An open groove between β-strands poses a twofold chemical problem: a binder must pair with the exposed backbone on both sides while fitting its side chains to a mix of greasy and charged surroundings. The target here is a fimbrial protein from Enterobacteriaceae. The starting design, a 65-residue minibinder, lays a long strand in such a groove, with a helix alongside. All structures and binding changes described here come from computation, and none has been checked by experiment.

Target sequence: MKKSILATVVALGLVSGMAHAADEVQFVGSVTSTTCEIIPSVNGVNNGAAQEVIQLGAVKVNGQGNAVDFVFKPSAAADNATNCDAMLDTGVVTMTWTGNYFNGNGLGIATGAAKDAYVEIKPVNAKTNNGTAILTSATSNEFEPAKLKTGGEGLKYTAQLFGGATPGDFQTAAKFNFSYK

Starting binder: QRRRRGKGGKFRQRRTLYVYGLISADDDDEDTQKEFDRKYRKFLVKVRAAIKAEEEEEEEEEEEQ

Predicted structure:
């Protein structure tokens, strides 16, 4: 049987002369908002915490690693594909990278012994600055909304580890801020 | 009653991407791979805890708004 609920209610119980304060589209949008969420994926693997982790392997001192593809795609949460499909093609999808570890060469180390190593993060299918490594915090890439719709390829990036003179582990992080307007 | 985040046809999402690697002085061999795997597993434990804390913080902010 269904455990339903709900619905009650409805509201038409507004009183007093506040009825048209709700004519502001913003309030109605707040209660019925839609949200497109994205998650990163490497080689199609999704296994919990690893889905937000890029593993770049071992790279030699002063060496250059292979570029690792990763892609932001809509999450598999219920209704999320529909929410992402509802974006207008005339809108703007923006990915903004922030963090304390961008150092002018790329994304530098947060923790570990490999102090001189860094990662180049580059967009592959962006409308702006495509193919250009993110060197400083607050750098953005714009994408076509269709990239996140059903059948779209996602927001594609590569990450590439560059070794410096000091061996050791290399751990770092950056925030990605996805927005649509 | 809980409120959903929504901005009238606009939305934003902010999360942390974590990156791990190893810089090796030696050729990529079995010992290097074992070191990488061991350190990577310890790193993942820290990352899982950090992701959980970030999710809890976001939920608190949504409930306050």
């Amino acid at each position: 049987m269904k455990k339903s609920i709900l619905a009650t209610v409805v509201a038409l119980g507004l009183v007093s002369g506040m009825a048209h304060a709700a004519d502001e589209v913003q309030f109605v949008g707040s209660v019925t908002s839609t949200t497109c969420e994205i998650i990163p994926s490497v080689n199609g693997v999704n296994n919990g915490a690893a889905q937000e982790v890029i593993q770049l392997g071992a790279v030699k001192v002063n060496g250059q690693g292979n570029a690792v593809d990763f892609v932001f795609k809509p999450s598999a949460a219920a209704d999320n594909a529909t929410n992402c499909d509802a974006m207008l093609d005339t809108g703007v999808v923006t990915m903004t990278w922030t963090g304390n570890y961008f150092n002018g060469n790329g994304l530098g180390i947060a923790t570990g012994a490999a102090k001189d190593a860094y990662v180049e993060i580059k967009p592959v299918n962006a409308k702006t600055n495509n193919g250009t490594a993110i060197l400083t915090s607050a750098t953005s890439n714009e994408f076509e909304p269709a990239k996140l719709k059903t059948g779209g390829e996602g927001l594609k990036y590569t990450a590439q580890l560059f070794g410096g003179a000091t061996p050791g582990d290399f751990q770092t992080a950056a925030k990605f801020n996805f927005s649509y307007k | 009653q809980r409120r959903r985040r929504g901005k009238g046809g606009k939305f934003r999402q902010r999360r942390t991407l974590y990156v791990y690697g190893l810089i090796s002085a030696d050729d990529d061999d079995e010992d290097t791979q074992k070191e990488f795997d061991r350190k990577y597993r310890k790193f993942l434990v820290k990352v899982r805890a950090a992701i959980k804390a970030e999710e809890e913080e976001e939920e608190e902010e949504e409930e306050e708004q």

Mutations always refer to the binder, and the residues it contacts belong to the target.

## Candidate 1: positions 12 and 17

The mutations are R12→K + L17→F. R12 rests on target S179, while L17 sits among P40, E52, I54, F70, W97 and F176. Computed binding goes down. K12 only grazes the target, and F17 keeps its hydrophobic neighbours but loses E52. The ring may be too bulky for this pocket, though the lysine could contribute.

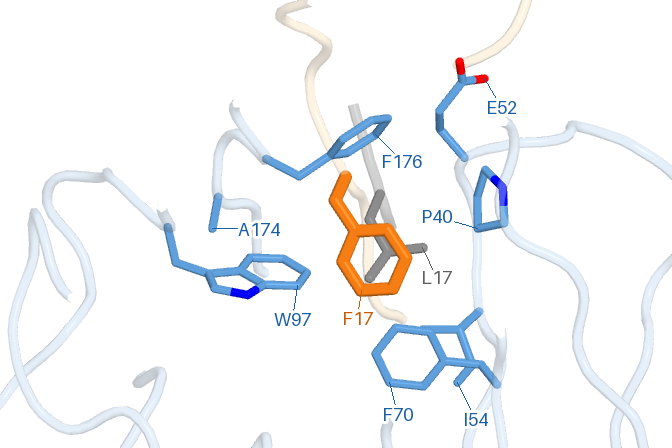
L17→F near target P40, I54, F70 and W97, with the old side chain gray, the new one orange and target residues blue. The close-ups each come from a single predicted structure, whose polar contacts are dashed; the text counts only contacts that most of the models share.

## Candidate 2: positions 18 and 20

Y18→I + Y20→A replaces two mid-strand tyrosines. Y18 lies against target V53 and A173, Y20 against D169 and Q171, and both form backbone hydrogen bonds to the groove's edge. Predicted affinity is far lower. No reliable bound arrangement emerges, so one can only infer that removing both rings leaves the strand poorly supported.

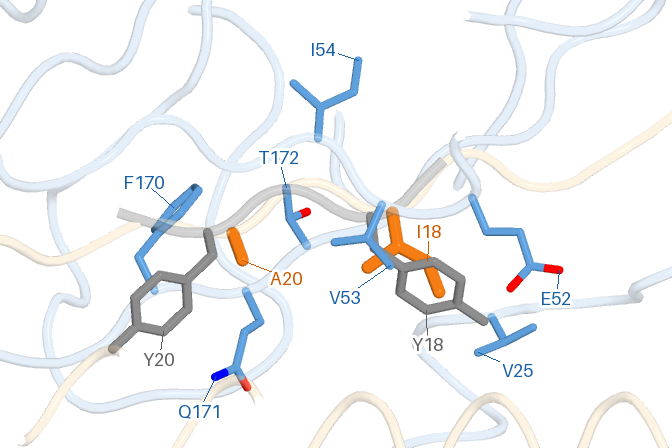
Y18→I + Y20→A near target V53, I54 and Q171.

## Candidate 3: positions 20 and 43

In Y20→D + F43→M, the strand tyrosine covering target D169 and Q171 changes along with a helix residue that also touches Q171. The modelled interaction gets much weaker. D20 hydrogen-bonds to Q171 and M43 adds V53, but the packing on D169 disappears, as do several helix contacts. An acid close to D169 is plausibly a poor substitute for a ring.

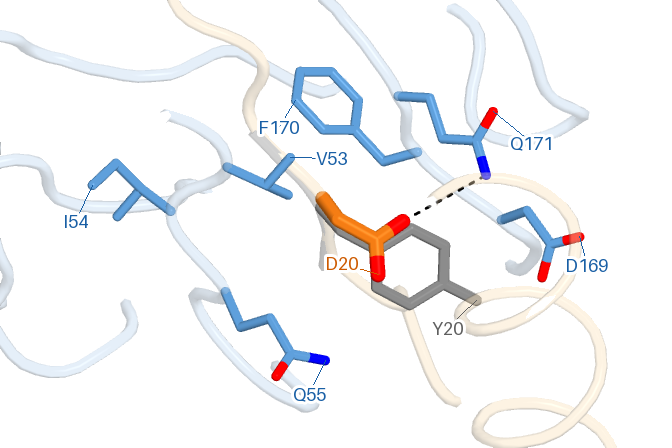
Y20→D near target D169, F170 and Q171.

## Candidate 4: positions 18 and 22

Y18→I + L22→F alters the tyrosine on target V53 and A173 and the leucine on A58, G168 and D169. This candidate is expected to be a weaker binder. I18 loses A173, F22 keeps the leucine's partners, and the binder shifts, pulling its F11 away from target T35 and C36. Either change of shape might unsettle the strand.

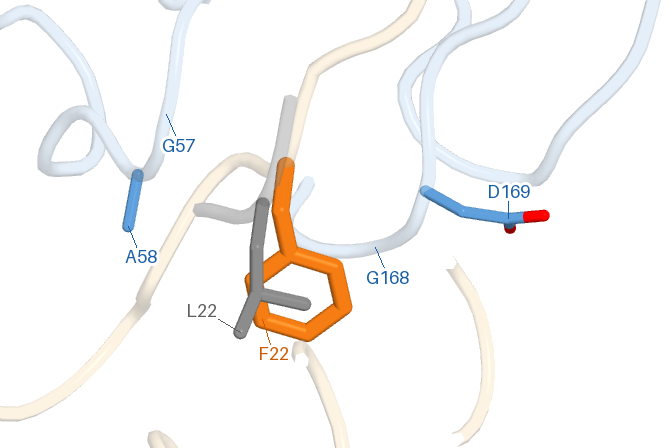
L22→F near target A58, G168 and D169.

## Candidate 5: positions 14 and 20

Next comes R14→Q + Y20→F. R14 puts a positive charge beside target K175, and Y20 covers D169 and Q171. Predicted binding is improved, making this the best design so far, and both mutations carry forward. Q14 packs against K175 and N177, while F20 retains the tyrosine's contacts. Relief of charge repulsion is a likely reason, although losing the hydroxyl may also help.

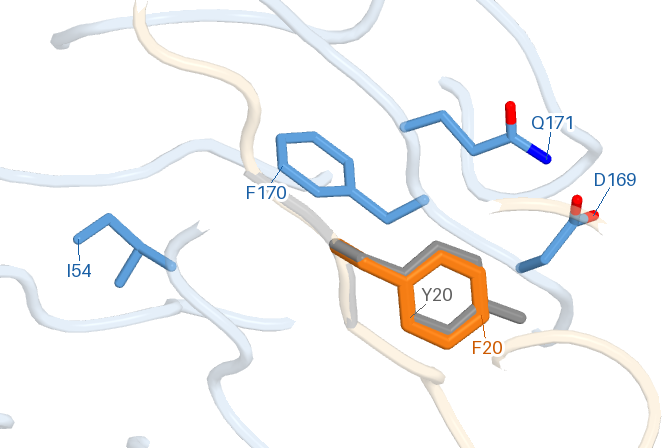
Y20→F near target I54, D169 and Q171.

## Candidate 6: positions 15 and 20

R15→I + F20→P changes two residues that pair with the target backbone, R15 at F176 and F20 at I54 and L56. R15 also forms a salt bridge with E52. Computed binding goes down sharply. The binder finds no dependable placement. Proline lacks an amide hydrogen and probably disrupts strand pairing, and isoleucine cannot replace the salt bridge.

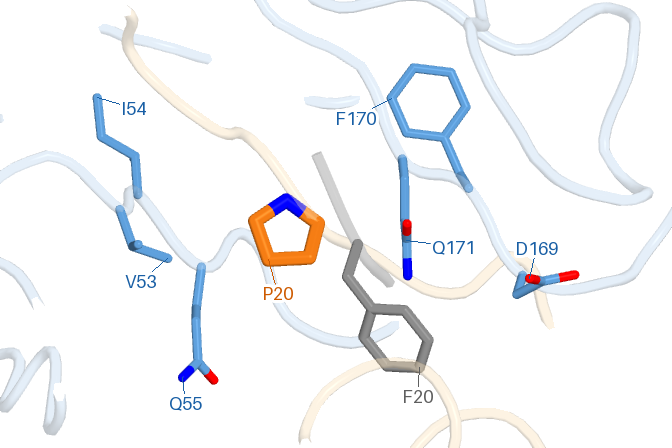
F20→P near target I54, Q55 and Q171.

## Candidate 7: positions 12 and 36

R12→S + F36→L shrinks an arginine that now just brushes target F178 and S179 and a helix residue lying on Q55 and G57. Predicted binding is essentially unchanged, and neither mutation is kept. S12 touches S179 and L36 reaches both of the ring's partners, suggesting that smaller side chains suffice.

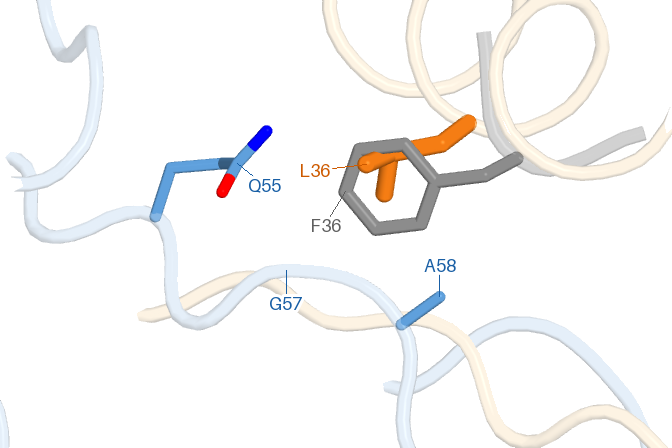
F36→L near target Q55, G57 and A58.

## Candidate 8: positions 22 and 23

The pair is L22→R + I23→F. L22 covers target A58, G168 and D169, and I23 occupies a pocket lined by V59, V61, A114, A117, L161, G163 and P167. Predicted affinity is lower. R22 trades its packing for a salt bridge with D169, while F23 gains F162 and loses P167. The bridge may not repay the lost packing, or the ring may crowd the pocket.

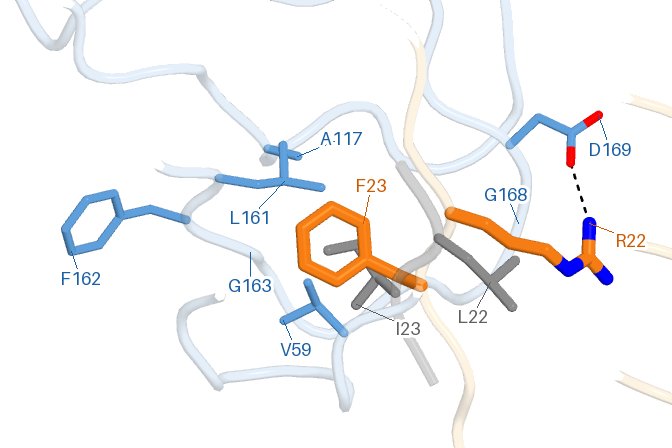
L22→R + I23→F near target V59, L161, F162 and D169.

## Candidate 9: positions 17 and 43

L17→Y + F43→L changes the leucine enclosed by target P40, I54, F70, W97 and F176, plus the helix contact with Q171. The modelled interaction gets far weaker. Y17 adds V53 and L43 still touches Q171, but the binder shifts and its F20 and L22 both leave D169. As in candidate 1, a ring at 17 seems too large, and this one also brings a hydroxyl into greasy surroundings.

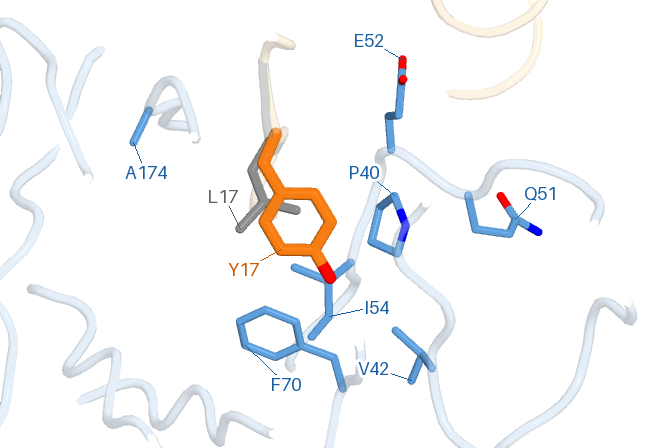
L17→Y near target P40, I54 and F70.

## Candidate 10: positions 13 and 23

In Q13→E + I23→V, the glutamine contacts target E37, I38 and F178, hydrogen-bonding to the last two, and the isoleucine fills the pocket around V61. Computed binding stays about level, so the best design so far stands. E13 loses those hydrogen bonds, and V23 keeps V61, A114, G163 and P167 while losing V59, A117 and L161. A smaller branched residue apparently serves here.

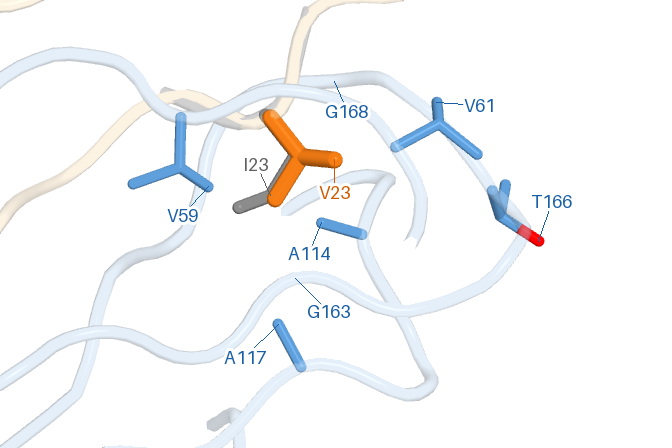
I23→V near target V59, V61, A114 and G163.

## Candidate 11: positions 23 and 40

I23→Y + Y40→S enlarges the residue in the target's V61 pocket and trims a helix tyrosine lying across V53 and Q55. A much weaker binder is expected. Y23 hydrogen-bonds to the backbone of G63 and G164 but loses A114 and G163, and S40 retains only a hydrogen bond to Q55. The new polar bonds probably cannot offset an oversized ring, reduced helix packing, or both.

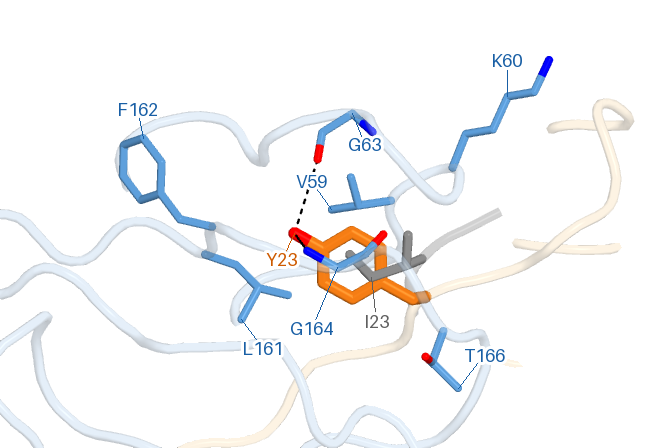
I23→Y near target V59, G63, L161 and G164.

## Candidate 12: positions 11 and 24

F11→E + S24→N alters both ends of the strand. F11 nestles among target T35, C36, M87, F178 and Y180, and S24 pairs with the backbone of V59 and V61. Predicted binding is greatly reduced. N24 preserves the pairing, but E11 makes no lasting contact and binder Q13 loses I38. A charge facing this nonpolar patch may peel the strand's end away.

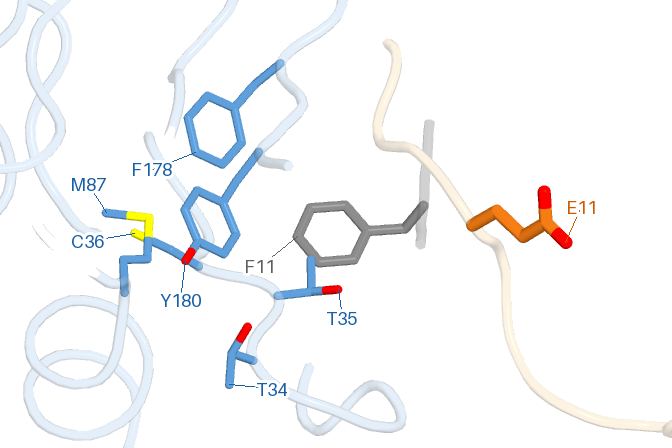
F11→E near target C36, M87, F178 and Y180.

## Candidate 13: positions 13 and 17

Q13→Y + L17→I changes the glutamine bonded to target I38 and F178 and the leucine in the W97 pocket. Predicted affinity is about the same, and both mutations are set aside. Y13 keeps only its backbone bond to F178, while I17 holds P40, I54, W97 and F176. The binder shifts and its F11 loses some packing, yet an aliphatic residue of leucine's size seems acceptable at 17.

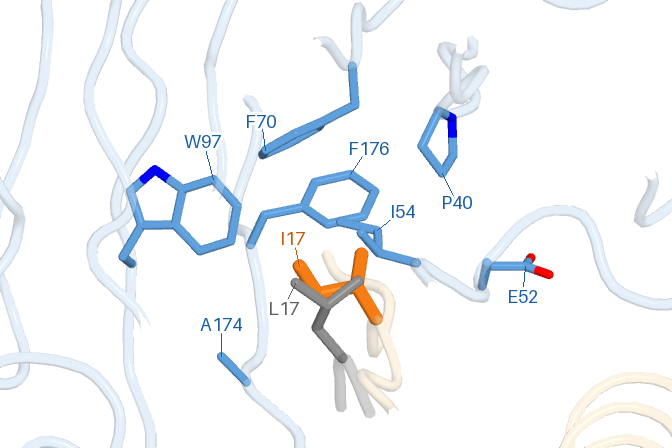
L17→I near target P40, I54, W97 and F176.

## Candidate 14: positions 25 and 55

The mutations are A25→E + E55→R. A25, in the loop after the strand, touches target P167, while E55 on the helix has no steady partner. The modelled interaction gets stronger, and this becomes the best design so far, with both mutations retained. E25 only skims K60, V61 and P167, but R55 forms a salt bridge with target E52. That charge pairing is a plausible cause, though neither mutation is tested alone.

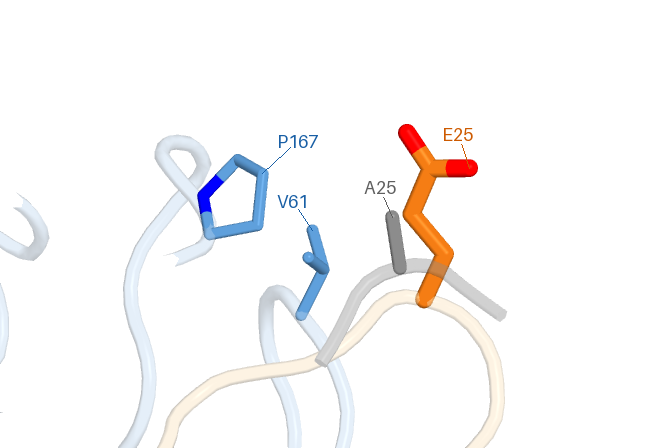
A25→E near target V61 and P167.

## Candidate 15: positions 15 and 63

R15→Q + E63→R replaces an arginine that now forms salt bridges with target E37 and E52, along with a helix glutamate that has no stable contact. Computed binding goes down. Q15 keeps only its contacts with F176, R63 finds no partner, and the binder shifts, breaking the bridge from its R55 to E52. These target acids appear to favor nearby positive charge.

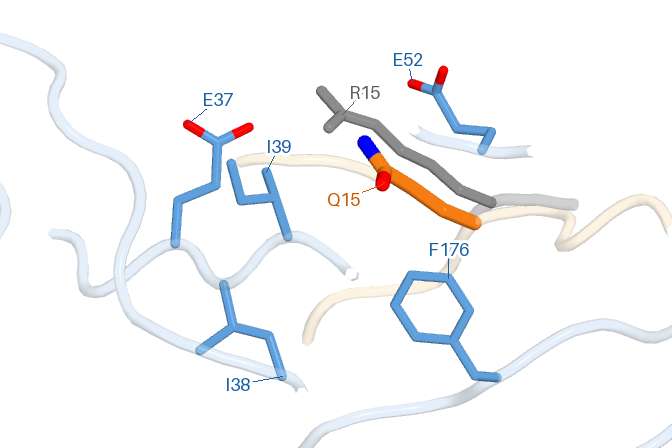
R15→Q near target E37, E52 and F176.

## Candidate 16: positions 10 and 24

In K10→S + S24→A, the loop lysine lies against target K181 and the serine pairs with the backbone of V59 and V61. Predicted binding is effectively unchanged, and neither mutation carries forward. Both replacements preserve these contacts, suggesting that the lysine's charge and the serine's hydroxyl matter little.

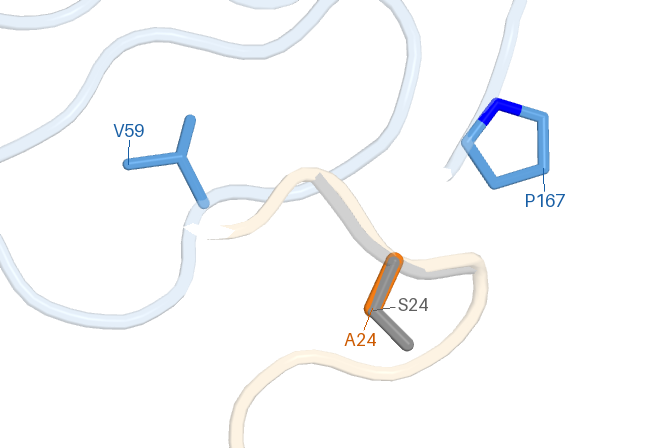
S24→A near target V59 and P167.

## Candidate 17: positions 24 and 27

S24→M + D27→W enlarges the serine paired with target V59 and V61 and a loop aspartate resting on A58, V59 and K60. Predicted affinity is lower. M24 keeps its backbone bonds and adds A58, but W27 has no consistent contact. Losing a small acid beside K60 may be the cost, although methionine's bulk could also matter.

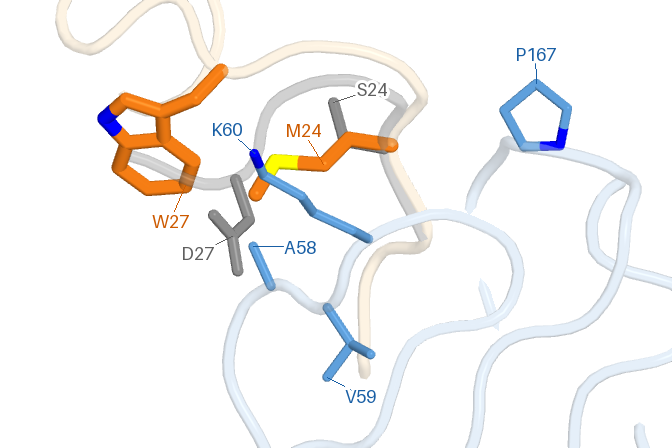
S24→M + D27→W near target A58, V59 and K60.

## Candidate 18: positions 11 and 64

F11→Y + E64→F changes the ring among target T35, C36, M87, F178 and Y180, plus a helix glutamate with no regular partner. The modelled interaction holds roughly steady, so the best design so far remains. F64 stays unengaged, Y11 moves to T96 and N177, and binder R12 takes up contacts with F178 and Y180. This rearrangement may compensate, and it suggests that vacating the patch does not by itself explain candidate 12.

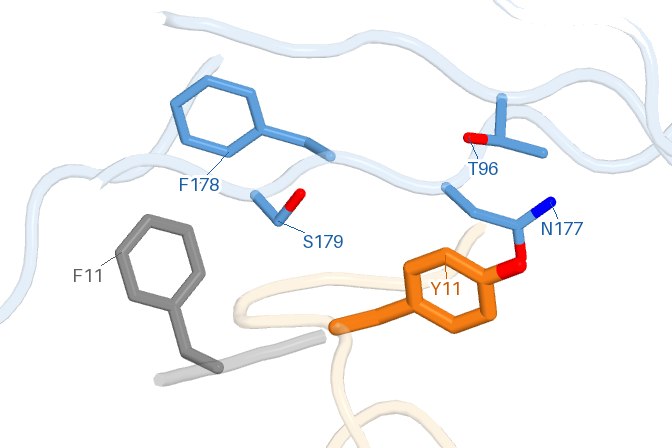
F11→Y near target T96, N177 and F178, with the old binder laid onto the new pose.

## The resulting design

The overall best is candidate 14, which carries R14→Q + Y20→F + A25→E + E55→R. Its interface is modelled with confidence, and its predicted affinity is far higher than that of the starting design.

Final binder: QRRRRGKGGKFRQQRTLYVFGLISEDDDDEDTQKEFDRKYRKFLVKVRAAIKAEREEEEEEEEEQ

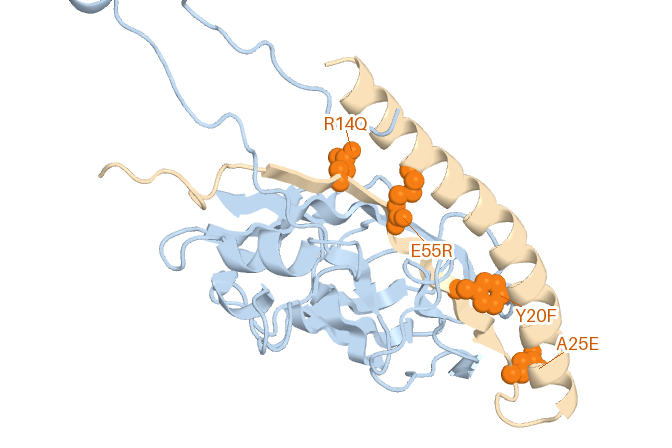
The whole final complex, with the target pale blue, the binder pale orange and side chains that differ from the start shown as orange spheres.

## What the target wants

The predictions favor a continuous strand across binder positions 11 to 24, paired with the target backbone on both sides. Its main pockets prefer aliphatic side chains: leucine or isoleucine at 17, near target W97 and F176, and isoleucine or valine at 23, near V61. Binder V19, never varied, packs between them on L56 and T172. The favored designs also keep rings at 11, 18 and 20 and leucine at 22, while the helix covers target V53, Q55 and Q171 with residues such as Y40 and F43.

Around this core, the predictions favor matched charges: neutral glutamine at 14 beside target K175, arginines at 15 and 55 for the acidic E37 and E52 region, and aspartate at 27 near K60. Binder positions 10, 12, 13 and 36 look more tolerant, as does 24 with a small side chain.

Because every mutation comes paired with another, these preferences remain inferences. On that basis, the predictions argue against rings at 17 or 23, an acid at 11, and alanine, aspartate or proline at 20.